# A helical minibinder against a chagasin-domain protein

The starting design is a helical minibinder of 91 residues that lays its second and third helices against the target, a proteinase inhibitor I42 chagasin domain-containing protein from Methylococcaceae. All structures and binding effects described here are computed predictions, not experimental measurements.

Target sequence: MRLSENDSGKTVEINASNELELILPGKSTTGYVWEVSSLDLNILELSETRFIASDKAIGAGGIEIIKLHPIATGKSKVKLIFHKPFEKNELPLKTFEVTVIIKETVMNK

Starting design: DDDREERAFRRLLREAYEASESMDDDEKAYWRGTLEVLAVYFERLQAARGDPKLRRLYRLQLRQYFEQFMYIASNADAFDGFFARLRRRAQ

A model of the two together, with the target as the first chain:
């Protein structure tokens, strides 16, 4: 299942055999990153992050792709903040959140 | 093992900082933002000794942010020496 920034605030349901992919706007070499601030590590794990720049210019816009892999059935809140992690006590520039329900994969009879 | 991998990463991070020191002030400011992200996640990884789940999370994030750095830095001349050294170690 693939979600974008406009899906923030939703509750989504996936099978344990599916991955969740978040496609979020980002900027290279600015120090701003999408950081996972809430995740139930018993339910979901971060399997990959990747940044795709619109070009190789310093400070270029682009997208950050964050992949989450189900490791158990259940429910996890997933929260991310777009911030400079080395700056303390600052409000994040952007936030993203989704509630993920993981169900067992249905077997064919 | 974890200790070997962390020592190798510490060397790579130090070398990347050293390469950035040769840049002019404007270019240095751009690269320092990315390098400081790596430094924060490395410090978090070090501070999380004794918590295997948290270390796994920080190691994954650190590796992926470093891959993002390498992708962008591969097109910057100031890092040519850094990448040449990295290639020699891989041989």
């Amino acid at each position: 299942m693939r979600l974008s920034e406009n899906d923030s605030g939703k509750t989504v349901e996936i099978n344990a055999s599916n991955e969740l992919e978040l496609i979020l706007p980002g900027k290279s070499t600015t120090g701003y990153v999408w950081e996972v601030s809430s995740l139930d590590l018993n339910i979901l794990e971060l399997s990959e992050t990747r940044f795709i720049a619109s070009d190789k210019a310093i400070g270029a816009g682009g997208i950050e792709i964050i992949k989450l892999h189900p490791i158990a059935t259940g429910k996890s809140k997933v929260k991310l903040i777009f911030h400079k992690p080395f700056e303390k006590n600052e409000l994040p520039l952007k936030t993203f959140e989704v509630t993920v329900i993981i169900k067992e994969t249905v077997m064919n009879k | 093992d974890d200790d070997r991998e962390e020592r190798a990463f510490r060397r790579l991070l130090r070398e990347a900082y050293e390469a950035s020191e040769s840049m002019d002030d404007d270019e240095k400011a751009y690269w320092r933002g990315t390098l400081e992200v790596l430094a924060v996640y490395f410090e978090r990884l070090q501070a999380a000794r004794g918590d295997p789940k948290l270390r796994r999370l920080y190691r994954l994030q650190l590796r992926q942010y470093f891959e993002q750095f390498m992708y962008i830095a591969s097109n910057a001349d100031a890092f040519d020496g850094f990448f040449a050294r990295l290639r020699r170690r891989a041989q």

On binder helix 2, E36, V37 and V40 gather around the target's P85–F86 loop, and R44 forms a salt bridge with target E35. Helix 3 follows a target strand, with binder L57, L60, Q61, Q64 and Q68 lying along target L46, S47, T49 and F51. At either end of this stretch, binder K53 hydrogen-bonds to target N42 and binder Y71 rests against target K56. Every swap below is in the binder and is made on the best design so far.

## Helix 3 and the loops around target T29 and K56

Step 1 makes the swaps R49S and Q68L, and the prediction is an improvement. Binder position 49 lies in a loop and has no lasting target contact with either side chain. On helix 3, L68 keeps the glutamine's contact with target F51 and adds target S28, plausibly because leucine offers a good nonpolar surface to the aromatic ring. Elsewhere, binder Y30 gains a hydrogen bond to the backbone of target G59, and binder K53 a salt bridge with target E45. Both swaps are carried forward, their separate effects unknown.

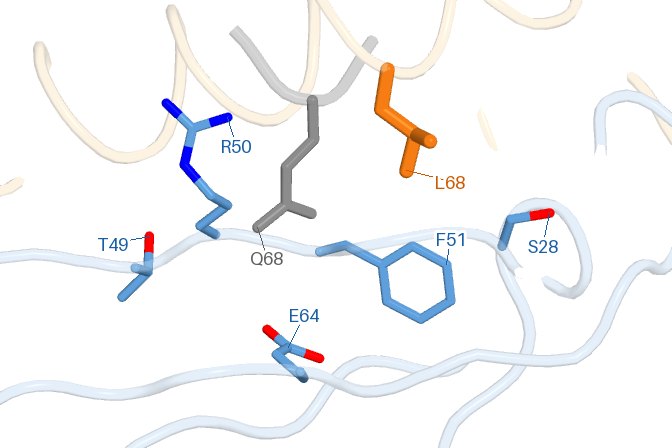
Q68L is shown with target S28, T49, R50, F51 and E64, with the old side chain gray, the new one orange and the target's residues blue. Dashes in these pictures mark polar contacts in a single prediction; the description keeps to bonds found in a majority of the models.

Given Y41I, L57R and N75Q in step 2, the variant is expected to fall far short of the best design so far. Beforehand, binder Y41 on helix 2 only grazes target V33 and E35, while L57 and N75 on helix 3 lie against target L46 and K56, respectively. Afterward, the binder cannot be placed reliably. A charged arginine facing the nonpolar L46 is one possible cause, but any of the swaps could contribute. None is kept.

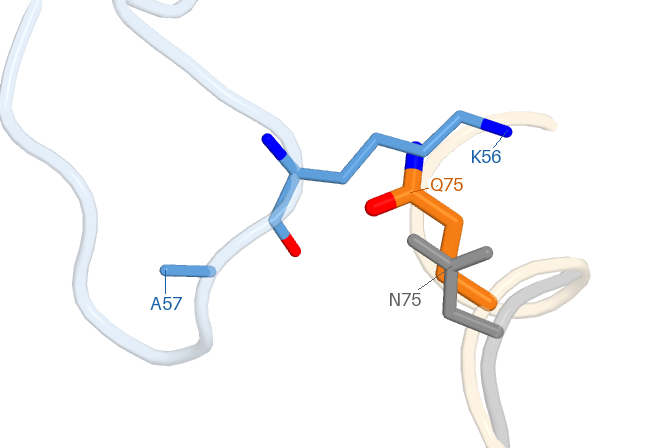
N75Q is shown near target K56 and A57, with the variant laid onto the earlier design's pose.

In step 3, the T34H and S74Q variant is predicted to bind about as well as the best design so far. On helix 2, H34 reaches further than threonine, meeting target T29 and T30 and hydrogen-bonding to the T29 backbone. On helix 3, Q74 loses the serine's hydrogen bond to target K56. Binder Y30 also loses hydrogen bonds, while binder Y41 and K53 gain contacts. The gains and losses may cancel, and the swaps are set aside.

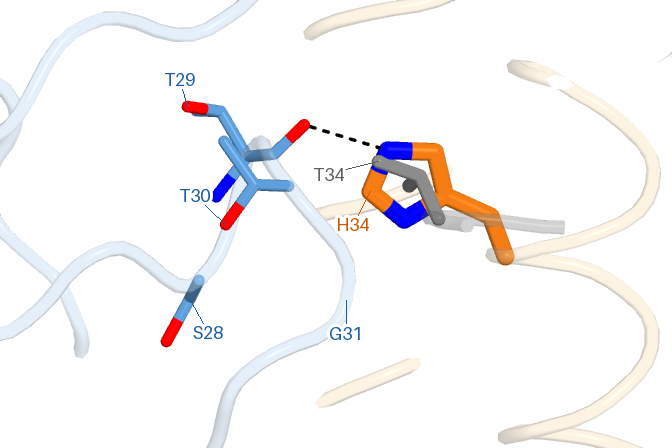
T34H is shown with target S28, T29, T30 and G31.

Step 4 tries Y71P, and the computed result is a setback. The tyrosine on helix 3 rests against target K56, whereas the proline variant has no dependable placement. Proline removes the broad aromatic surface and lacks the backbone NH used in helical hydrogen bonding, so both lost contact and a disturbed helix are plausible causes. Y71 stays.

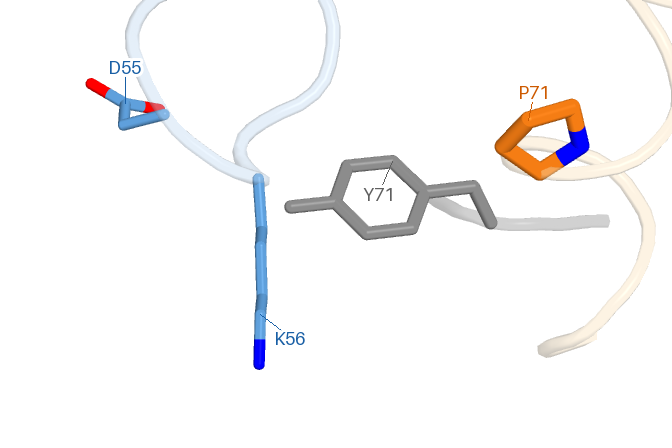
Y71P is shown with target D55 and K56.

With R56L, L68I and S74E, all on helix 3, the step 5 variant is expected to fall short of the best design so far. Binder R56 has no persistent target partner at this stage, L68 touches target S28 and F51, and S74 hydrogen-bonds to target K56. The variant's position is too uncertain to assign new contacts. The β-branched isoleucine may fit less well than leucine, or glutamate may fail to replace the serine's bond. The swaps are dropped.

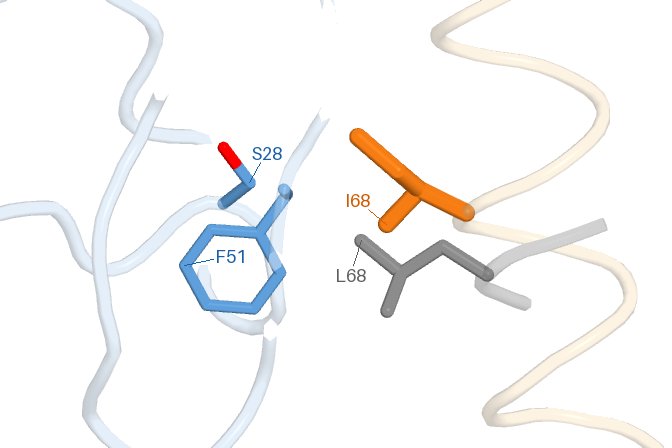
L68I is shown with target S28 and F51.

## The target's F86 and L41–N42 loops

In step 6, the G33L and Q64G variant is predicted to bind more tightly than the best design so far. On helix 2, G33 only brushes target G31 and F86, whereas L33 settles against target T30 and F86. Leucine plausibly fills space beside the ring, and it also favors a helix more than glycine does. On helix 3, Q64 by now touches target R50, and glycine leaves only a faint contact with target T49. Binder R56 takes over the salt bridge to target E45 from binder K53, which engages target L41 and N42. Both swaps are kept, and the gain belongs to the pair.

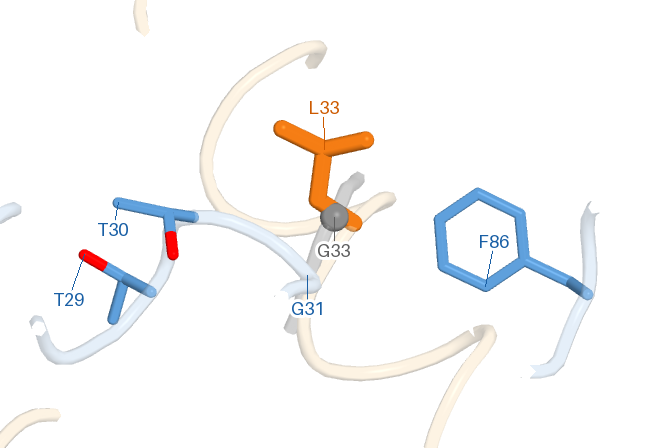
G33L is shown with target T29, T30, G31 and F86.

Step 7 makes the swap K53R, modelled as a neutral change. The lysine on helix 3 touches target L41 and hydrogen-bonds to target N42, while arginine bonds to the L41 backbone instead. One long, positive hydrogen-bond donor seems to serve this loop about as well as the other. K53 remains.

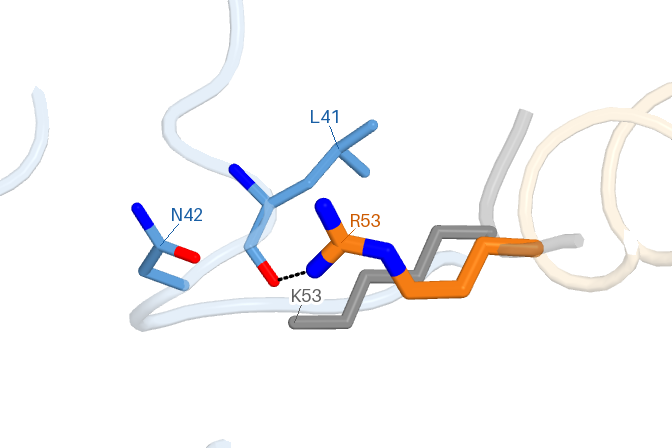
K53R is shown with target L41 and N42.

Given E36K in step 8, the variant is expected to roughly equal the best design so far. Both glutamate and lysine at this helix 2 position lean against target F86. Tolerance of the charge reversal suggests that the contact uses the side chain's methylene groups more than its charged tip. The swap is not adopted.

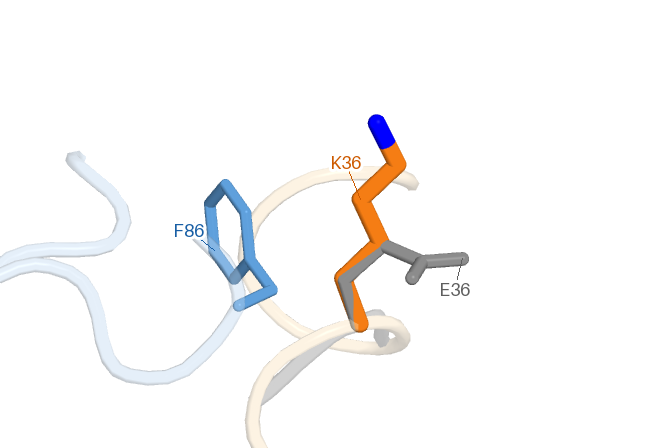
E36K is shown with target F86.

In step 9, the L33Y variant and the best design so far are predicted to bind about equally. Tyrosine preserves the leucine's contacts with target T30 and F86 and adds target G31. The site evidently has room for a ring, but leucine may already cover the useful surface. L33 is retained.

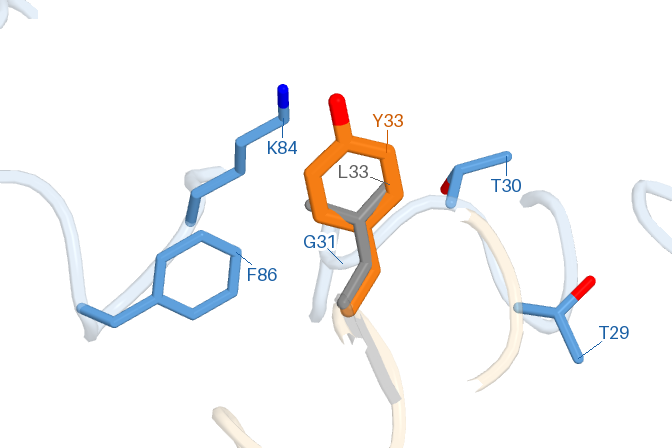
L33Y is shown with target T29, T30, G31, K84 and F86.

## The target's strands and their flanking loops

Step 10 pairs Y65F with Y71R on helix 3, and the prediction is a setback. Binder F65 still meets target V33 without the hydroxyl. R71, however, gives up the tyrosine's contact with target K56 and only skims target F51 and A53. Binder I72, S74 and N75 lose K56 too, although binder Y41 and Q61 gain contacts with target E35 and L46, respectively. Repulsion between arginine and the target lysine could explain the retreat, but Y65F cannot be cleared. Neither swap is kept.

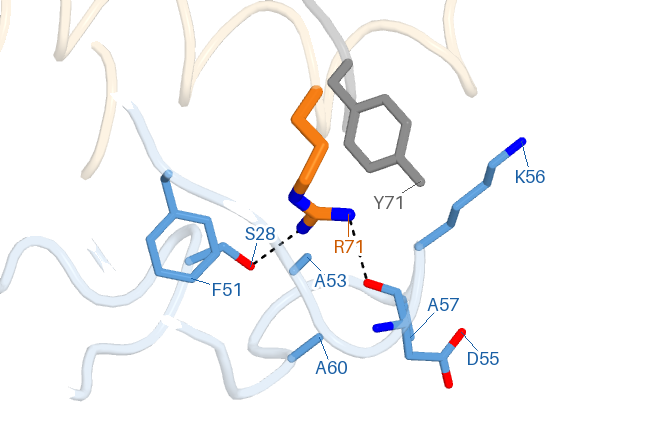
Y71R is shown with nearby target residues including F51, A53, D55 and K56.

With E36A, K53F and R56S, the step 11 variant is expected to fall far below the best design so far in binding. The original side chains all engage the target: binder E36 at F86, K53 at L41 and N42, and R56 through its salt bridge with E45. No trustworthy arrangement emerges for the variant. Alanine has less reach, phenylalanine cannot donate the lysine's hydrogen bond, and serine has no charge, so several attachments probably weaken together. The swaps are discarded.

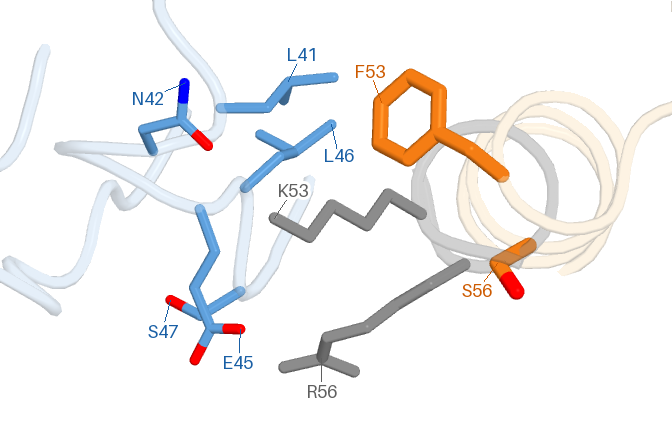
K53F and R56S are shown with target L41, N42, E45, L46 and S47.

In step 12, the variant with V40Q, Y41H and L60I is predicted to bind more weakly than the best design so far. On helix 2, the polar Q40 retains little of the valine's contact with target P85 and F86, while H41 still meets P85. On helix 3, I60 adds target E48 to L46 and S47. The binder shifts, gaining contacts at target V36 and L41 but losing those of binder Y30 and W31 with target I58 and of binder L33 with target T30. Poorer coverage of the nonpolar P85–F86 patch may be responsible, though no swap is isolated. All are dropped.

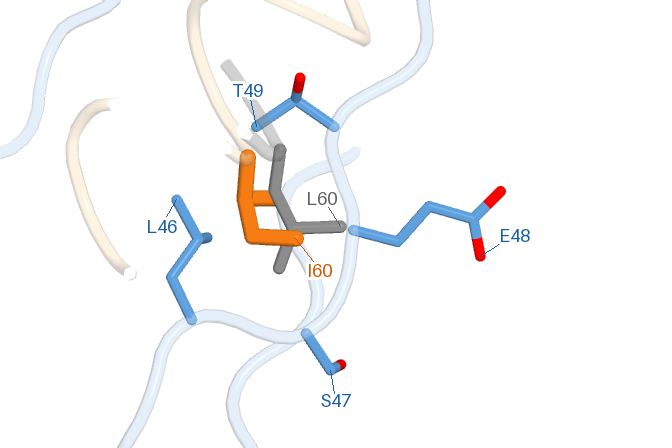
L60I is shown with target L46, S47, E48 and T49.

Step 13 tries L60V alone, and the computed result is an improvement. Valine keeps the leucine's contacts with target L46 and S47 and adds target E48. Its shorter side chain may let helix 3 sit more snugly on the strand. Isoleucine also reaches E48 in step 12, but the accompanying swaps prevent a direct comparison. V60 is carried forward.

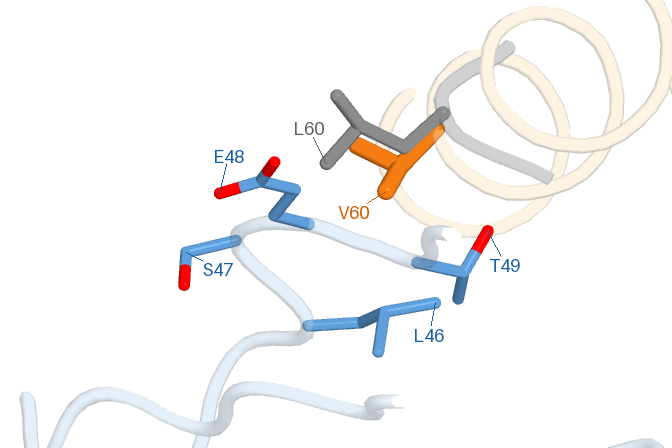
L60V is shown with target L46, S47, E48 and T49.

Given K53R and R89L in step 14, the variant is expected to trail the best design so far. Binder R53 reproduces the lysine's contacts with target L41 and N42, and position 89 on helix 4 has no regular target partner before or after. The contacts therefore do not explain the decline. The earlier neutral result for K53R casts some suspicion on R89L, although the design has since changed. Neither is retained.

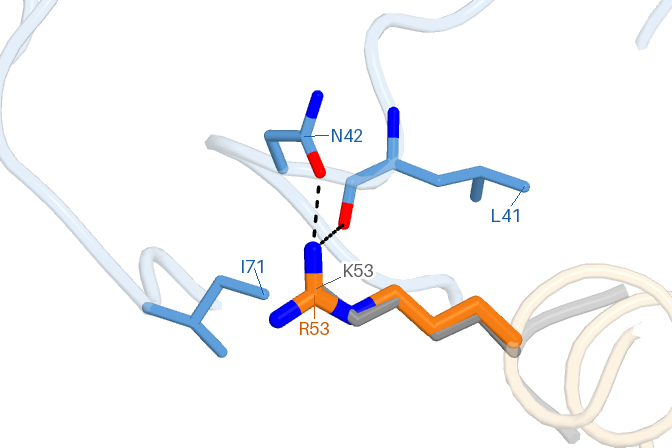
K53R is shown with target L41, N42 and I71.

In step 15, the L13K variant is predicted to bind more weakly than the best design so far. Neither side chain at this helix 1 position engages the target, yet binder V37 loses target V33 and binder Y30 gains target T30. The effect is presumably indirect, perhaps because a charge disturbs the packing between the binder's own helices. L13 stays.

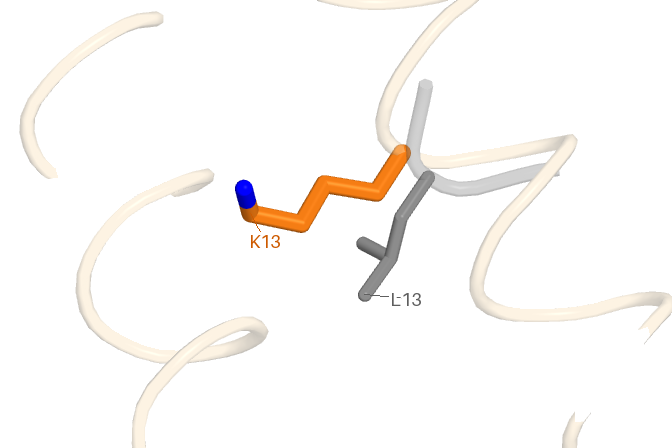
L13K is shown, with no target residue close enough to be drawn.

Step 16 combines L54V and Y65F on helix 3, and the prediction is a large setback. Binder position 54 loses its slight contact with target L41, and position 65 loses target V33. The binder shifts, also separating binder K53 from target N42, I72 from target T29, and S74 from target K56. Because F65 holds V33 in step 10, the missing hydroxyl alone does not readily explain this movement. Both swaps are rejected.

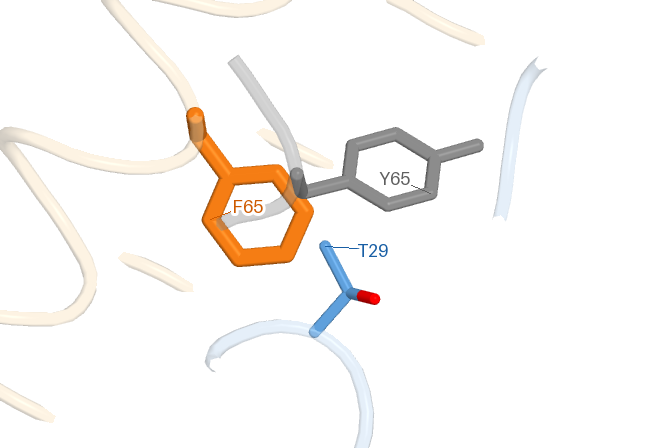
Y65F is shown near target T29, with the old binder laid onto the new pose.

With R14D, L54Q and L68R, the step 17 variant is expected to surpass the best design so far. Binder position 14 on helix 1 remains without a target partner, and Q54 grazes target L41 as leucine does. R68 keeps the contact with target F51, hydrogen-bonds to the backbone of target K27, S28 and Y32, and forms a salt bridge with target E64. Arginine appears well matched here, since its stem can lie against the ring while its charged tip serves backbone carbonyls and an acid. Binder Y71 moves from target K56 to F51 and A53, bonding to the A53 backbone, while binder V37 loses target V33 and binder K53 its bond to target N42. The arginine network is a plausible explanation, but the swaps are tested only together, and all are kept.

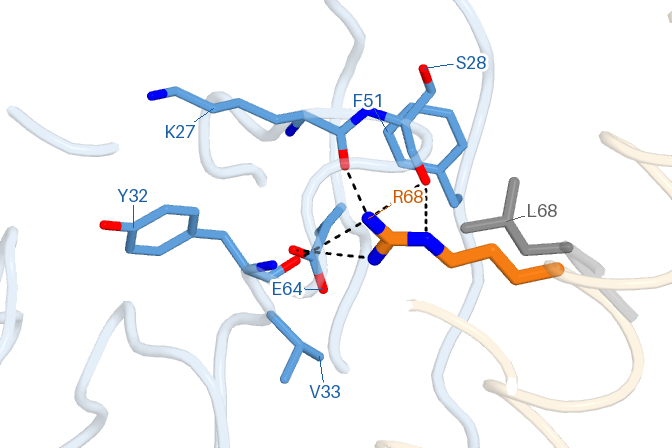
L68R is shown with target K27, S28, Y32, V33, F51 and E64.

## The interface as a whole

The step 17 design is the best overall and is predicted to bind far better than the starting design. Relative to the start, it carries R14D, G33L, R49S, L54Q, L60V, Q64G and Q68R.

Final design: DDDREERAFRRLLDEAYEASESMDDDEKAYWRLTLEVLAVYFERLQAASGDPKQRRLYRVQLRGYFERFMYIASNADAFDGFFARLRRRAQ

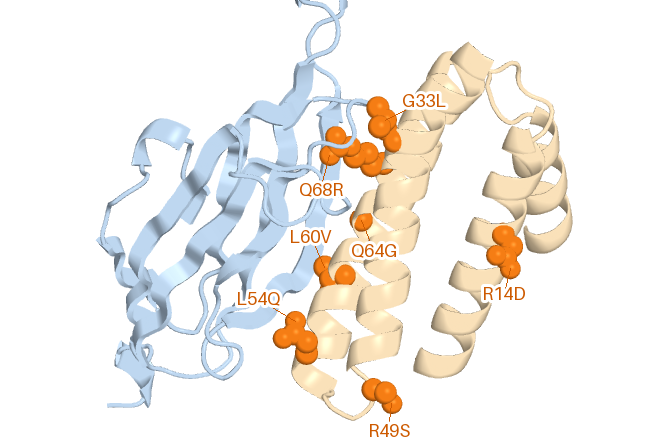
The whole final complex is shown with the target pale blue, the binder pale orange and the side chains that differ from the start as orange spheres.

On binder helix 2, the predictions favor a nonpolar surface of L33, V37 and V40 around the target's P85–F86 loop, flanked by Y30 at target T29, Y41 at target P85 and R44 paired with target E35. Position 33 also accepts tyrosine, and position 36 accepts a long side chain of either charge.

On helix 3, they favor a long positive residue at 53 beside target L41, arginine at 56 opposite target E45, and leucine at 57 with a compact valine at 60 against target L46. Further along, the best design places tyrosine at 65 on target V33 and tyrosine at 71 on target F51 and A53. Its arginine at 68 joins target F51, E64 and the nearby backbone.

The predictions argue against proline at binder position 71 and lysine at 13, even though the latter lies outside the interface. With less certainty, because the swaps come in groups, they also disfavor a polar residue at 40, arginine at 57 or 71, phenylalanine at 65, and removing the positive charges at 53 and 56 together.